Designing a minibinder for a polysaccharide biosynthesis domain-containing protein

The target is a polysaccharide biosynthesis domain-containing protein from Opisthokonta, and the sequence used may be one domain of it. Its site is formed mainly by helices, with neighbouring strands and loops. A 77-residue minibinder lies across it, making contact through its first two helices. All structures and outcomes here are computed rather than measured.

Target sequence: MSFLKQVEDVLEAPGFVPRAGEAAEPGSVFDATKYVNQQDLEHMWATKAFQHAEVYYKLISSFPDPSKLKLTPLDNEIYSHFRDLFPDFPVGLVRESLLKTEESKEKWRPFCNAYDKRIDDHNFGTLLRLDATKDYTEDNTIFANRIQFYAIELARNREGHNRNLPKP

Starting binder: MSESPLDRTRRNIFRLFMKIIVHIEKRRIERLRARGFSPEELREIVEEVLERLRPYAPDDLQDIYDEEADELRRAVQ

A model of the two together, with the target as the first chain:
Amino acid sequence: MSFLKQVEDVLEAPGFVPRAGEAAEPGSVFDATKYVNQQDLEHMWATKAFQHAEVYYKLISSFPDPSKLKLTPLDNEIYSHFRDLFPDFPVGLVRESLLKTEESKEKWRPFCNAYDKRIDDHNFGTLLRLDATKDYTEDNTIFANRIQFYAIELARNREGHNRNLPKP
Amino acid sequence: MSESPLDRTRRNIFRLFMKIIVHIEKRRIERLRARGFSPEELREIVEEVLERLRPYAPDDLQDIYDEEADELRRAVQ
């Protein structure tokens, strides 16, 4: 699945809040600024994903070994729970099918629901690298929900997949 | 001179950001076109979007911004 297909799937997901309607009809007094609204949930979602990825990558690349890095107040619970449910999940090279098929969604749903209201839960996805040794390119990036991101990245950090990431 | 690894990653993340926004806006453009918006109205909307994105593109990201901006402008030609 291409990166833009991933974007499309997020924007059309049942839980994604519809955009506010456009304010003006054609042929009236036209004002382009009414169609470029900073409250547009699509733009806010894109901005949050971008900012989160910047902050996160800068953080994990600041340490030769990020294995002790805290991502949430519940890191130990999330990691133990993740490996109990997904003992063989290949966190070094994630395939999209491990997150996006109906079978995978069924397994992930109760996992993610266990953290509802306990971890700041937003409708925003976050950028996840598929191959932990590669960069944020279109062919190496997908969206995952925030809890999936934490589970996989905690495992990456603790199991040595994010060691010695390139720094300046 | 080659980019530093952190600079390369920052540029790649920004490129993904611009591609997301461009995709969102192409979808909006098609909806507005179907509602009868004129080409001139659509171009004005595109330029307003690009102006609001400009603060996210300092000098070292301007080439990526320009490339993706050209992509969006082509959608309303």

Every mutation is in the binder, and each mutant is built from and compared with the best design so far.

1. What do R35Q, E41Q and E44A do together? Predicted affinity stays about the same, so the starting design is kept. At the end of helix 1, R35 only grazes target E22 and A24, whereas Q35 hydrogen-bonds to the backbone of target A23. In helix 2, Q41 rests on target F30 as E41 did, while A44 largely gives up that contact. These peripheral positions appear tolerant.

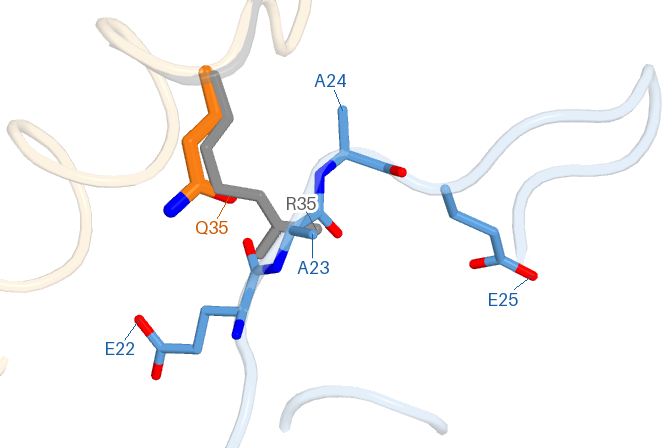
R35Q is shown near target E22, A23 and A24, with the old side chain gray, the new one orange and target residues blue. Here and below, any dashes link polar atoms that lie close in one sampled model; some don't hold up in repeat predictions, and the text doesn't count them.

2. How does a mutant with I24V, R27P and E41Q fare? It is predicted to bind more weakly and is set aside. In helix 1, I24 packs against target E42 and W45, but the shorter valine only skims target L11 and E42. Proline loses R27's salt bridges to target E8, E12 and E42, and may also distort the helix. Q41 still touches target F30 and was tolerated before, so the helix 1 changes are the likelier cause.

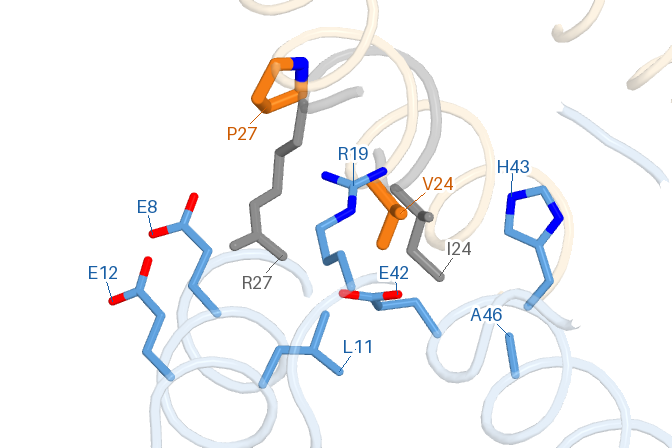
I24V and R27P are shown with target E8, L11, E12 and E42.

3. What follows from I13K and R31H? The modelled interface deteriorates sharply, and the mutant is dropped. I13 normally nestles among target F50, A53, E54 and Y136, while R31 forms a salt bridge with target E22. The mutant cannot be placed reliably, so its contacts are unknown. A charged lysine in a largely hydrophobic pocket is a plausible cause, though R31H may contribute.

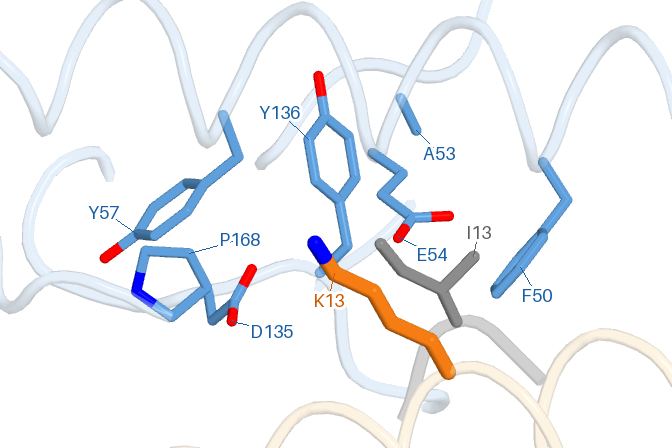
I13K is shown with target F50, A53, E54 and Y136.

4. Where do F17L, I21R and I24L leave the design? Predicted affinity falls, and none is retained. F17 lies against target A46, T47 and F50, whereas leucine meets target A49, F50 and L127. R21 loses isoleucine's hold on target H43 and A46, and L24 trades target E42 and W45 for L11. Together they seem to loosen helix 1 from the target helix around A46.

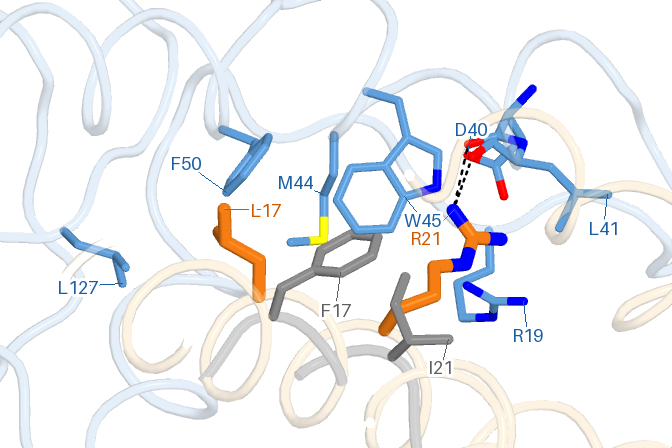
F17L and I21R are shown with target M44, W45, F50 and L127.

5. Do L6V and R28N change the prediction? The mutant performs about equally in silico, and the starting design stays. Near the binder's N-terminus, V6 gives up target Y57 but keeps P168 and adds P166 and K167. N28 loses arginine's hydrogen bond to the backbone of target Y35 and just brushes target Q39. Neither lost contact looks essential.

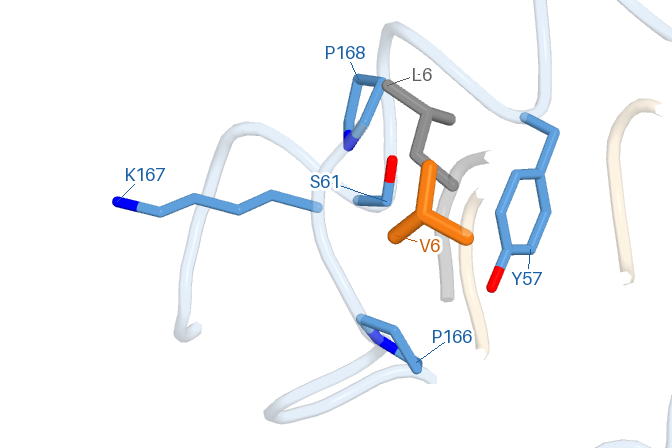
L6V is shown with target Y57, P166, K167 and P168.

6. What is the effect of L16G with E48L? The mutant is predicted to bind far more weakly and is discarded. L16 fills a space among target F3, Y136, E138 and T141, while glycine scarcely reaches F3. In helix 2, L48 keeps glutamate's contacts with target T33 and V36 and adds A32. The likelier culprit is glycine, which leaves a cavity and favors helices poorly.

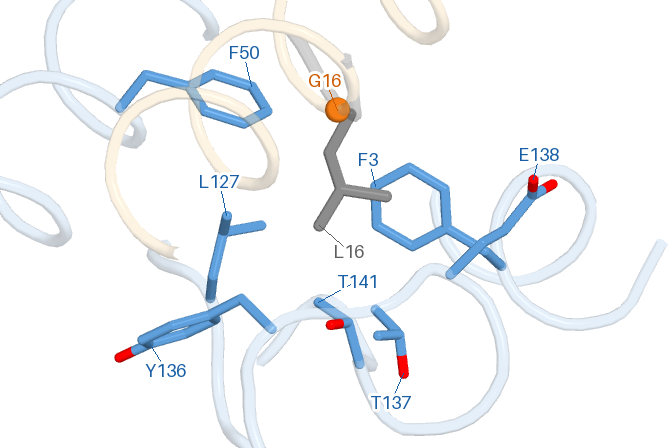
L16G is shown with target F3, Y136, E138 and T141.

7. How do F17Y, I20R and R31K compare with the best design so far? This mutant underperforms in silico and is not kept. Y17 preserves phenylalanine's packing and adds a hydrogen bond to target T47. I20 sits among target F3, V7, W45, A46 and F143, but R20 touches only target F50, and the binder shifts. K31 exchanges the salt bridge to target E22 for contact with target Y35. A charge probably suits the hydrophobic pocket around position 20 poorly.

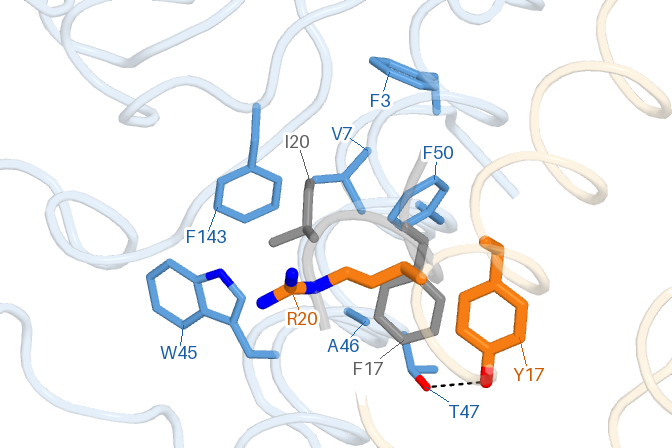
F17Y and I20R are shown with target F3, V7, W45, T47 and F50.

8. What happens with L6H, K19F and I24M? Predicted affinity falls steeply, so the starting design remains. H6 swaps target Y57 for K58. F19 stays against target E138 and adds L4, although it lacks lysine's complementary charge. M24 keeps isoleucine's partners and adds target L11. Elsewhere, binder I20 loses target A46 and binder R27 loses target L11, but the contacts do not clearly explain so large a drop.

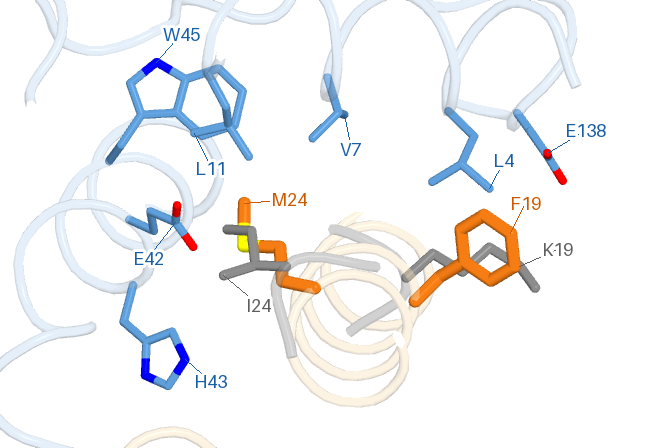
I24M and K19F are shown with target L4, L11, E42, W45 and E138.

9. What comes of I13V, R31S and R35T? The modelled interface deteriorates, and the mutations are left behind. V13 retains target F50, A53 and Y136 but no longer reaches E54. S31 loses the salt bridge to target E22, and T35 loses arginine's faint contacts. Binder F37 also leaves target F30 and Y35. A less well filled pocket or the lost charge pair could be responsible.

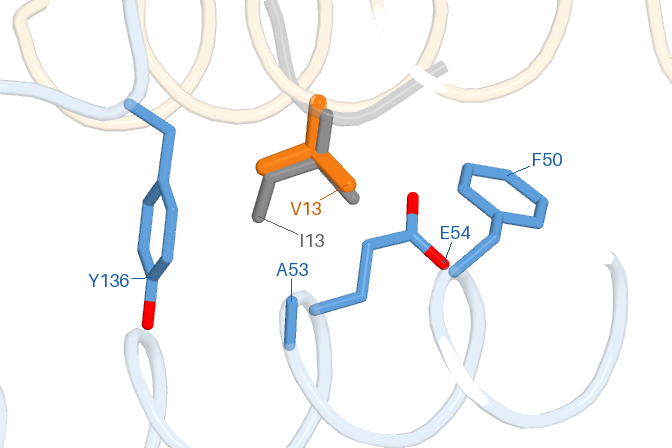
I13V is shown with target F50, A53, E54 and Y136.

10. How does the design respond to L16D, F17R and H23W? It underperforms badly in silico, and the mutant is rejected. No dependable binding arrangement emerges. L16 and F17 lie in the middle of helix 1's hydrophobic face, where charges are probably costly to bury. H23 touches target L4 and V7 and hydrogen-bonds to target E8, an arrangement that bulky tryptophan may not reproduce.

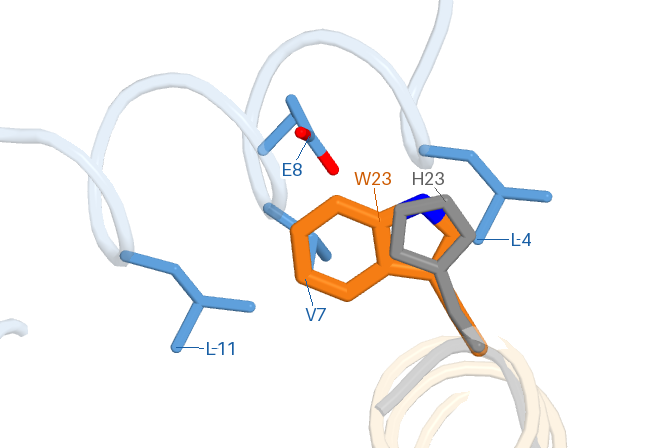
H23W, with the mutant laid onto the earlier design's pose, is shown beside target L4, V7, E8 and L11.

11. What do R10L, E48Y and Y56F bring? Predicted affinity rises, and this becomes the best design so far. R10 hardly meets target E54, whereas L10 packs against target E54 and K58, perhaps using their nonpolar stems. Y48 adds target A32 to glutamate's contacts with T33 and V36, and F56 rests on target T47 as tyrosine did. Binder K19 also gains a salt bridge to target E138. The extra packing may help, but no single mutation can be credited.

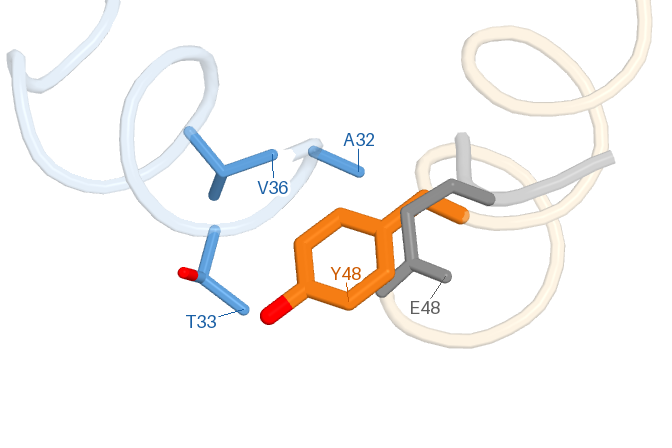
E48Y is shown with target A32, T33 and V36.

12. What difference do F14L and I20T make? The mutant is predicted to bind more weakly, so mutant 11 stands. L14 loses phenylalanine's contact with target F50. The smaller, more polar T20 keeps target V7 and W45 and gains F50, but loses F3, A46 and F143. As with I20R, this suggests that the pocket prefers a substantial hydrophobic side chain, although F14L may share the blame.

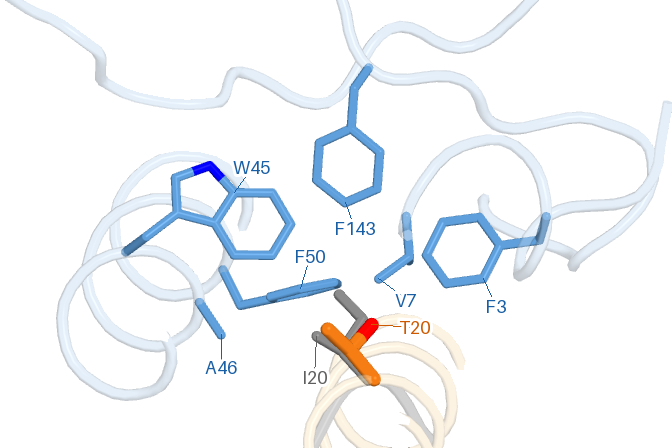
I20T is shown with target F3, V7, W45, A46, F50 and F143.

13. What is the result of I45E and Y48R? The modelled interface improves, and both are carried forward. In helix 2, I45 packs against target F30 and Y35, and Y48 against target A32, T33 and V36, yet neither replacement makes a lasting contact. Instead, binder E25 hydrogen-bonds to target Q39, binder R28 packs against that same residue, and binder R52 forms a salt bridge with target D40. Releasing the stretch from target F30 to V36 may let these contacts form.

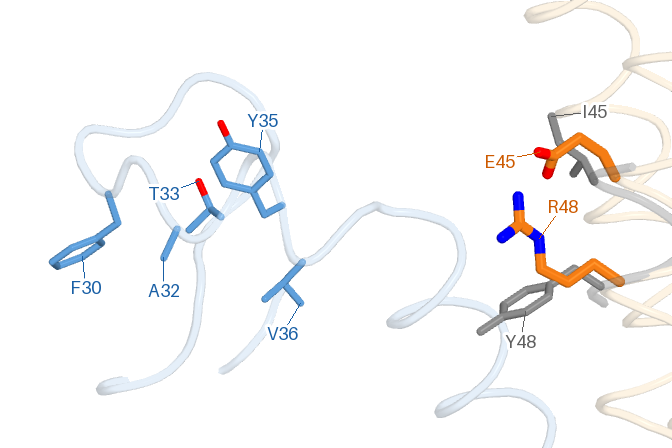
Y48R and I45E are shown with target F30, A32, T33, Y35 and V36.

14. How do P39R, D60N and V76A affect the design? Predicted affinity is essentially unchanged, and mutant 13 stays. The positions lie in helix 2, the following loop and helix 3, respectively. None engages the target before or after mutation, which probably explains the result.

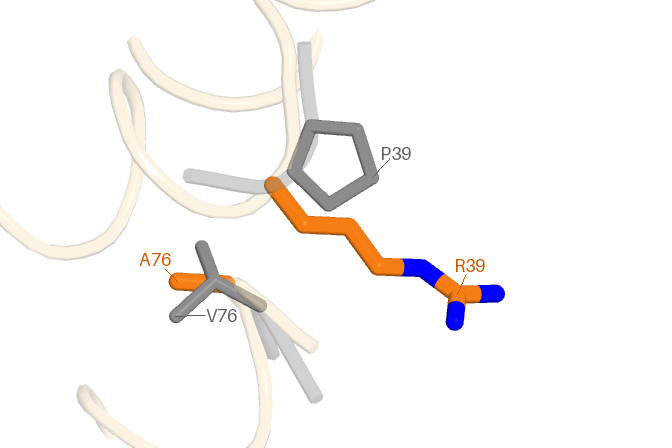
P39R and V76A are shown, with no target residue close enough to draw.

15. What about R43Q and E51A? The modelled interface holds about steady, and neither is adopted. Both remove a charge from helix 2, at positions where neither the old nor the new side chain stays in contact with the target.

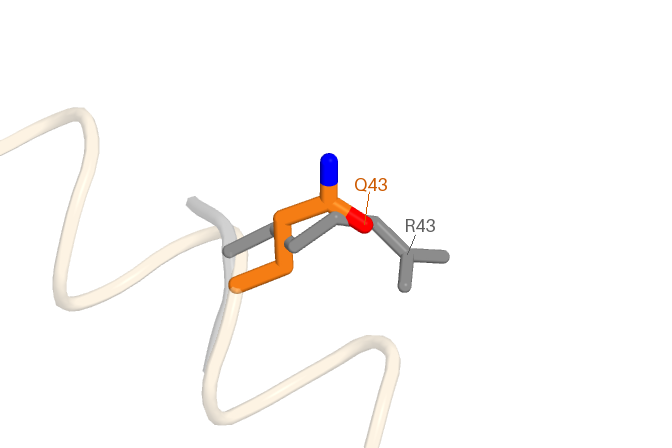
R43Q is shown, with no target residue near enough to draw.

The best design overall is mutant 13, which carries R10L, I45E, E48R and Y56F relative to the start. It outperforms the starting design in silico, and its interface is predicted with confidence.

Final binder: MSESPLDRTLRNIFRLFMKIIVHIEKRRIERLRARGFSPEELREEVERVLERLRPFAPDDLQDIYDEEADELRRAVQ

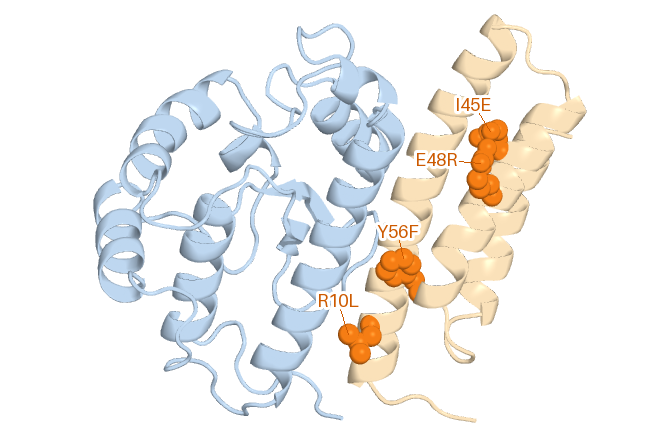
The final complex is shown with the target pale blue, the binder pale orange and the side chains that differ from the start as orange spheres.

The predictions favor a hydrophobic face on binder helix 1, though mutations always came in groups and individual roles are inferred. Binder I13 and F17 lie against target F50, L16 against target F3 and Y136, and I20 among target V7, W45 and F143. Binder F14, I21 and I24 extend this face. Around it, the favored design uses polar side chains: T9 and N12 hydrogen-bond to target D135, H23 to target E8, and E25 to target Q39 and H43. Binder K19, R27 and R52 pair with the target's acidic residues.

The predictions also favor the combination of L10 and F56 with E45 and R48, so hydrophobic packing on target F30 through V36 appears dispensable. They argue against charges at binder positions 13, 16, 17, 20 and 21, smaller side chains on that face, and glycine or proline within helix 1. Every mutant that replaces I24 or R31 also underperforms in silico, so both are reasonable to retain.